# A minibinder for bacterial small ribosomal subunit protein bS6

Target, bS6: MNKYETLFILNPSLDEEGINTNVEKFKSVITNGGGEVENVDLWGKRKLAYEIDKVNEGIYVLVNFQSDAQLPKELDRVFRISDSIIRHLIISLEK

Starting binder: GDDDDEEVEGMSMAKLLVYLANNIKLVKKIAKDKSASKKVRKAAKFAIKILKANGVNIYEPSKTLRKLKKNLKKLVRKIKKLLQ

All structures and binding effects described here are predicted by computation, and none is measured in a laboratory.

## Helix 2 and the target surface around W43

The first mutant carries V18F, replacing a valine in binder helix 2 that rests against target W43 and Y60. Carrying V18F, the binder forms a weaker predicted interaction than the starting design, which serves as the reference until a mutant betters it. The phenylalanine keeps those neighbors and reaches target R46, but the binder shifts, giving up contacts with target E5, A49 and Y50. The ring probably needs more room than this site offers.

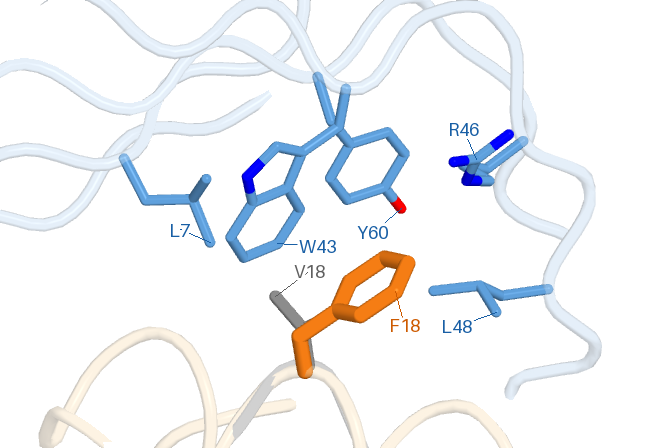
V18F near target W43, R46 and Y60, with the old side chain gray, the new one orange and target residues blue. Here and below, any dashes link polar atoms that lie close in one sampled model; the text follows the consensus of the predictions, so the two can differ.

V18N puts a polar amide in place of the same valine. Predicted binding under V18N is impaired. The asparagine touches target W43 but not Y60, and binder M13 and A14 lose contacts with target E5. An amide likely gains too little beside aromatic rings to repay the water it sheds.

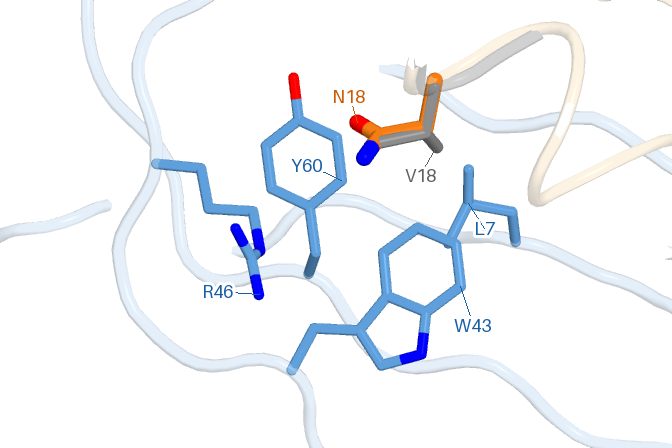
V18N beside target L7, W43, R46 and Y60.

## The loop before the strand and the neighboring helices

N54K changes a loop residue that only grazes target I52, I86, R87 and H88. If N54K is applied, binding is predicted to go up, and this mutant becomes the reference. The lysine lies against target I86, and its backbone hydrogen-bonds to that of target H88. Its long hydrocarbon stem may cover the isoleucine while settling the loop against the target's strand.

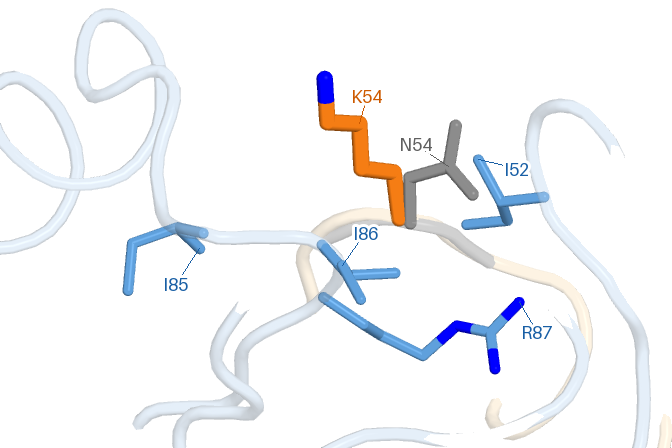
N54K among target I52, I85, I86 and R87.

A14K replaces a helix 2 alanine that sits against target E5 and hydrogen-bonds to it through the backbone. Once A14K is introduced, binding is expected to decrease sharply relative to the reference. The mutant cannot be placed reliably on the target, so its contacts are unknown. Lysine might attract a glutamate, but plausibly cannot fit where a methyl group does.

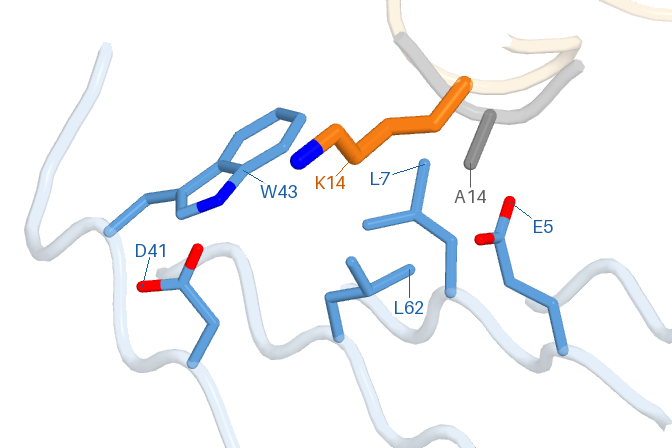
A14K with target E5, L7, D41, W43 and L62.

K52E reverses the charge of a helix 3 lysine that leans on target Y50. Put simply, K52E is predicted to make the binder stick less tightly. The glutamate still meets that tyrosine, so the contacts do not explain the loss, although an aromatic face generally suits a positive charge better than a negative one.

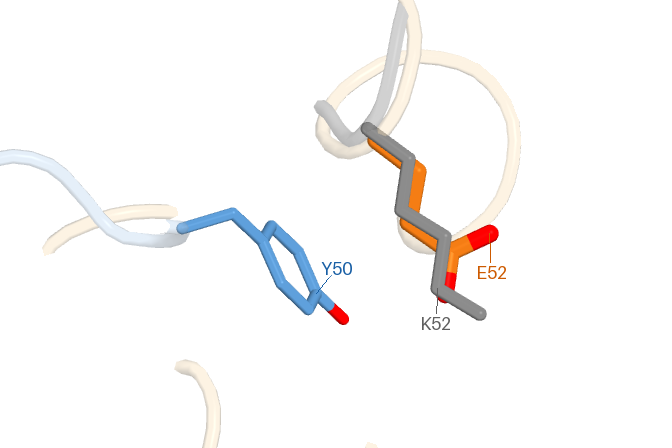
K52E next to target Y50.

K54W exchanges the newly gained lysine, which contacts target I86 and the H88 backbone, for tryptophan. Evaluated for its effect on binding, K54W gets a strongly unfavorable prediction. The indole lies instead against target L7, I9, R87 and L89. Binder N57 gains a hydrogen bond to target I90, but binder V56 loses its backbone pairing with target H88 and I90. Accommodating the ring seems to pry the strands apart.

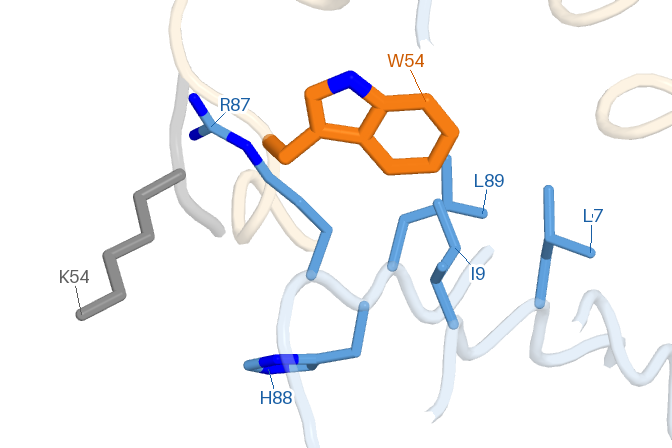
K54W, with the old binder overlaid on the new pose, near target L7, I9, R87 and L89.

## The strand and the helices on either side

V18A+G55S+S62Q alters the valine against target W43 and Y60, a strand glycine that skims target R80 and H88, and a helix 4 serine with no lasting contact. Carrying these substitutions, the binder forms a stronger predicted interaction than the reference, and all are kept alongside N54K. Binder A18 retains target W43, while binder S55 stays marginal. The glutamine lies along target E94 and hydrogen-bonds to the backbone of target L93 and K95, though binder E60 loses its bond to target S92. The glutamine's reach is a plausible benefit, but no substitution can be credited separately.

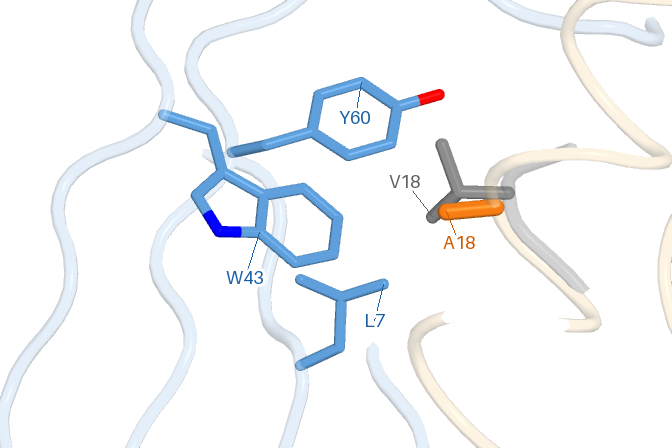
V18A near target L7, W43 and Y60.

N57F replaces a strand asparagine that hydrogen-bonds to target D76. Modelled binding under N57F is severely impaired. The ring trades that bond for contact with target P72, K73 and I90, while binder Y59 loses target P72 and I90 and binder I58 loses a bond to target S92. The new ring appears to compete with the binder's own tyrosine for one surface.

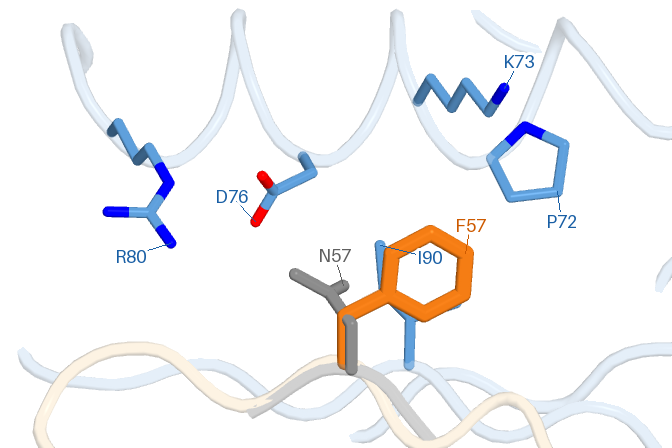
N57F among target P72, K73, D76 and I90.

K54G removes the loop side chain that, in the present reference, touches target I52 and I86. If K54G is applied, predicted binding goes down steeply. The glycine only brushes target R87 and H88, and its backbone bond to the histidine disappears, even as binder S55 engages that residue. Lost nonpolar contact and a floppier loop are both likely costs.

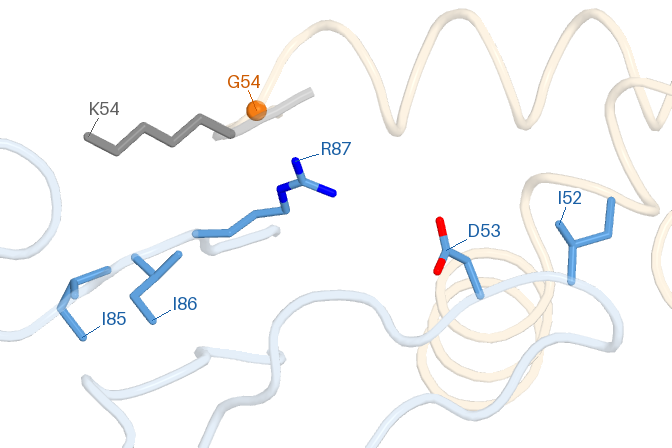
K54G near target I52, D53, I86 and R87.

M13W+A53G+N57L changes a helix 2 methionine that touches target I91 and bonds through its backbone to target E5, a loop alanine whose backbone bonds to target R87, and the asparagine partnering target D76. With this mutant, binding is expected to fall far below the reference. The tryptophan keeps target I91 and the glycine keeps target R87, while the leucine touches target D76 and I90 without a hydrogen bond. Binder positions 12, 13 and 14 all lose contacts with target E5. New nonpolar contacts apparently cannot offset the polar losses, though the blame cannot be apportioned.

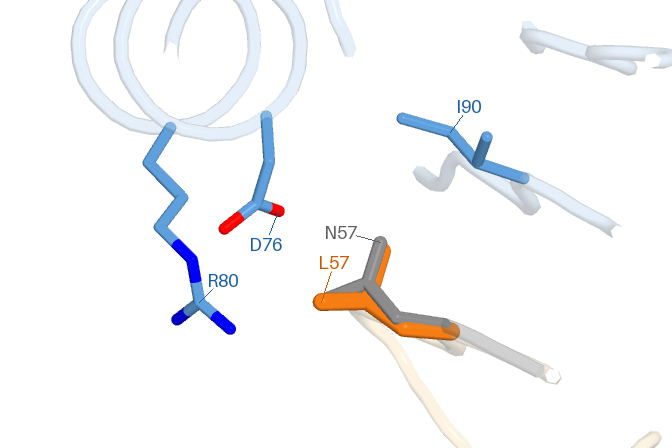
N57L beside target D76, R80 and I90.

A21G trims a helix 2 alanine that scarcely reaches target A49. In short, A21G makes the modelled binder stick more tightly, and it joins the reference. The glycine is just as marginal a neighbor of that residue, so the contacts offer no explanation. Glycine usually destabilizes a helix, but removing the methyl may let this one settle more comfortably.

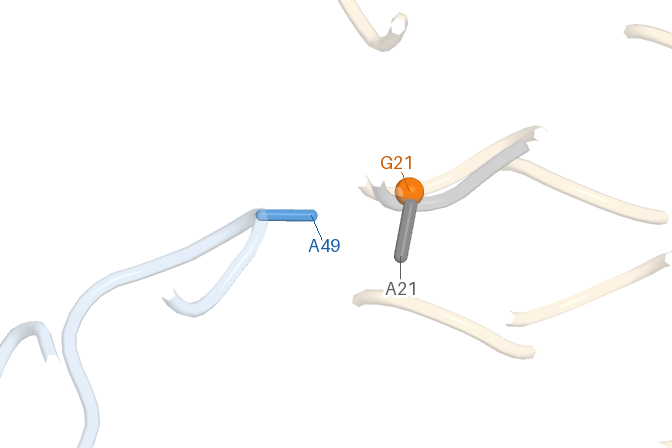
A21G opposite target A49.

K15I+I50F+N57Y replaces a helix 2 lysine lying on target W43, a helix 3 isoleucine whose backbone bonds to target R87, and the asparagine bonded to target D76. The computed verdict on its binding is strongly unfavorable. The phenylalanine preserves the backbone bond, but the new isoleucine leaves the target and the tyrosine turns to target P72, K73 and I90. Binder Y59 loses target Y4 and I90, and binder I58 loses its backbone pairing with target S92. Together these losses probably outweigh a new salt bridge from binder R66 to target E94.

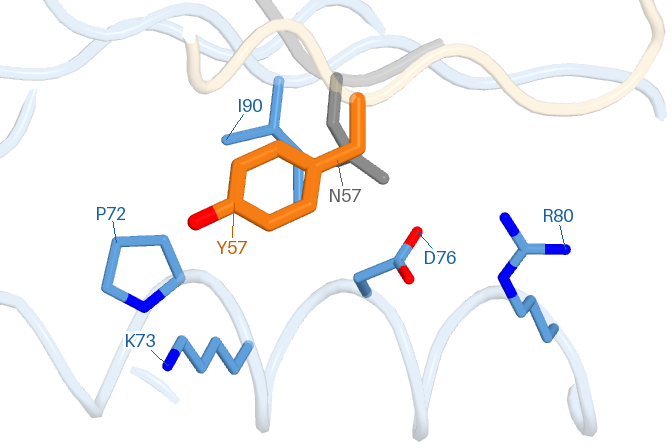
N57Y within the triple mutant, near target P72, K73, D76 and I90.

E60I alters a residue in the loop after the strand that has only glancing contact with target S92. Carrying E60I, the binder forms a much weaker predicted interaction than the reference. The isoleucine is equally peripheral, so local contacts do not account for this. Helix 4 gains contacts, but binder M13, N57 and Y59 lose theirs with target E5, D76 and I90, respectively. A branched, nonpolar residue may distort the loop, with effects that spread.

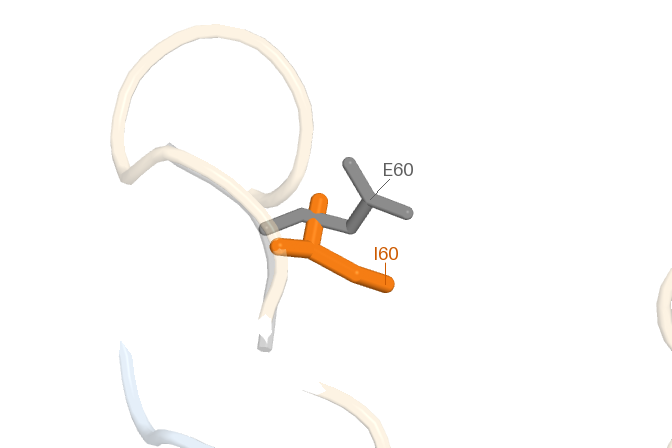
E60I, with no target residue near enough to be drawn.

N57Y now appears alone, again replacing the hydrogen-bond partner of target D76. Predicted binding under N57Y is impaired. The new tyrosine settles on target P72 and I90, while binder Y59 loses target Y4, P72 and I90. The resemblance to N57F supports the inference that a ring here both sacrifices a polar bond and displaces a useful neighbor.

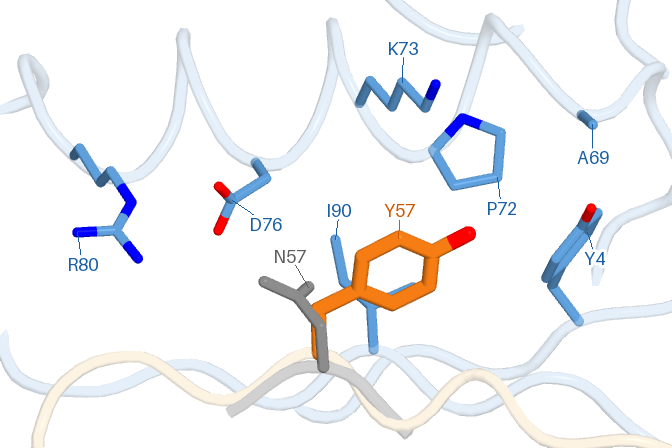
N57Y alone, among target Y4, P72, D76 and I90.

## Both ends of helix 2 and the stretch into helix 4

S12P+I58F+R66E changes a loop serine hydrogen-bonded to target E5, a strand isoleucine that covers target I91 and pairs with target I90 and S92, and a helix 4 arginine against target E94. Once these substitutions are made, binding is expected to decrease greatly. The proline lacks the serine's bond, and binder A14 loses its close fit to target E5. The phenylalanine keeps the strand pairing but drops another bond to target S92, and the glutamate brings negative charge close to target E94. Lost hydrogen bonds and repulsion are plausible causes, though neither is isolated.

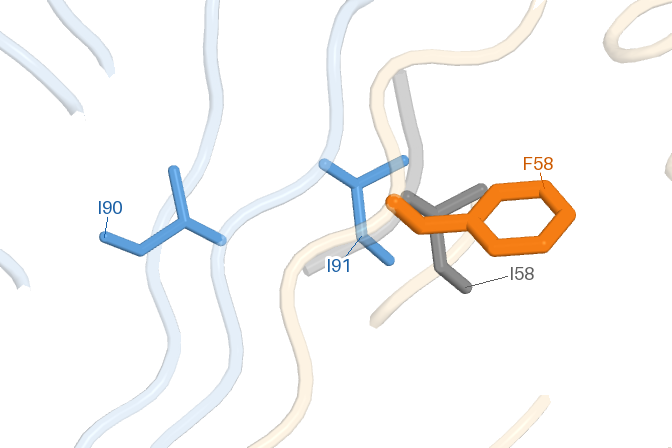
I58F against target I90 and I91.

G21M puts a long side chain on the glycine at the fringe of target A49. Put simply, G21M is predicted to loosen the binder's hold. The methionine reaches target R87 and contacts form with target H88, L89 and S92, yet binder K28, L51 and K52 all let go of target Y50. Bulk here may lever the helices off that tyrosine, consistent with glycine also outperforming alanine.

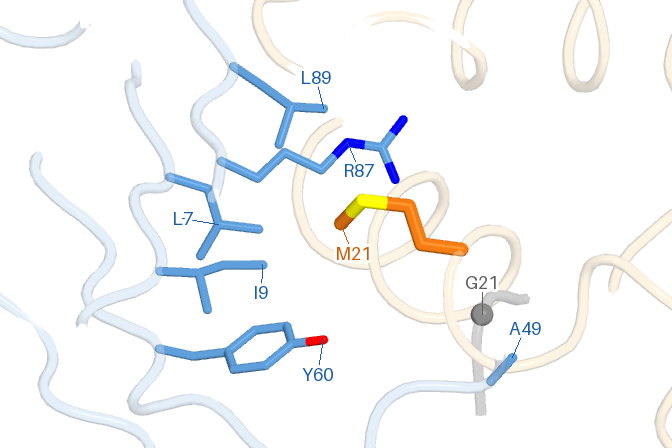
G21M near target A49, Y60, R87 and L89.

Y59H+R66P+K69Y replaces the loop tyrosine nestled among target Y4, P72 and I90, the arginine on target E94, and a helix 4 lysine that grazes the same glutamate. Assessed for binding, this mutant receives an unfavorable prediction. The histidine abandons the nonpolar patch to hydrogen-bond with target S92, and neither new helix 4 residue holds the target. The vacated patch and a proline within a helix could each contribute.

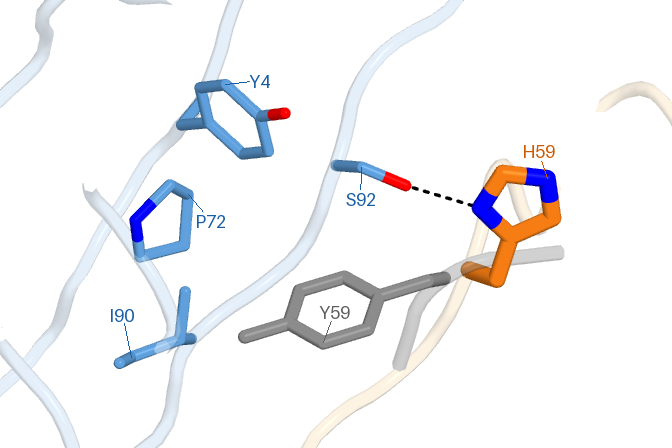
Y59H with target Y4, P72, I90 and S92.

## The interface as a whole

The best design carries V18A+A21G+N54K+G55S+S62Q. It is predicted to bind far better than the starting binder, and its interface is modelled with confidence.

Final binder: GDDDDEEVEGMSMAKLLAYLGNNIKLVKKIAKDKSASKKVRKAAKFAIKILKAKSVNIYEPQKTLRKLKKNLKKLVRKIKKLLQ

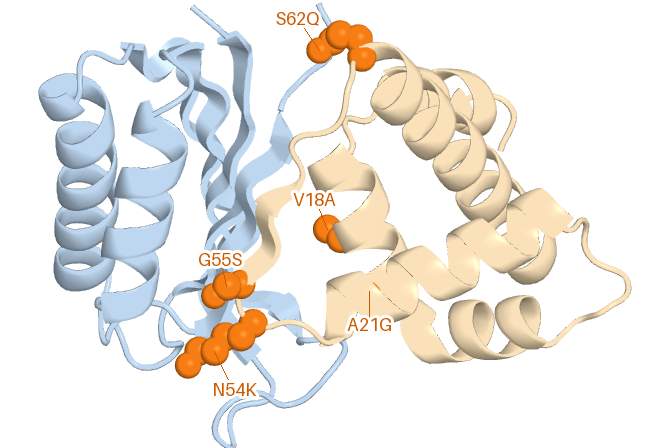
The final complex, with the target pale blue, the binder pale orange and side chains that differ from the start as orange spheres.

The predictions favor a binder whose positions 54, 56 and 58 pair backbone to backbone with target H88, I90 and S92. Position 54 does best with lysine, whose stem covers target I52 and I86 and whose charge meets target D53 in the final model; glycine and tryptophan both fare much worse. Position 57 favors a compact hydrogen-bond donor for target D76, leaving the patch of target Y4, P72 and I90 to the tyrosine at binder position 59.

Along helix 2, the predictions favor small side chains: alanine at 14, glycine at 21, and a small nonpolar residue at 18. The best design also keeps binder S12 bonded to target E5, binder K15 on target W43, binder K52 on target Y50, and binder Q62 and R66 along the target's C-terminal tail. Of these, only K52 is tested by itself.

The changes to avoid, by these predictions, are bulk at binder positions 14, 18 and 21, an amide at 18, negative charge at 52, aromatic rings at 57 and isoleucine at 60. Large side chains repeatedly find new contacts on bS6 while dislodging existing ones, so each gain should be weighed against what the rest of the interface loses.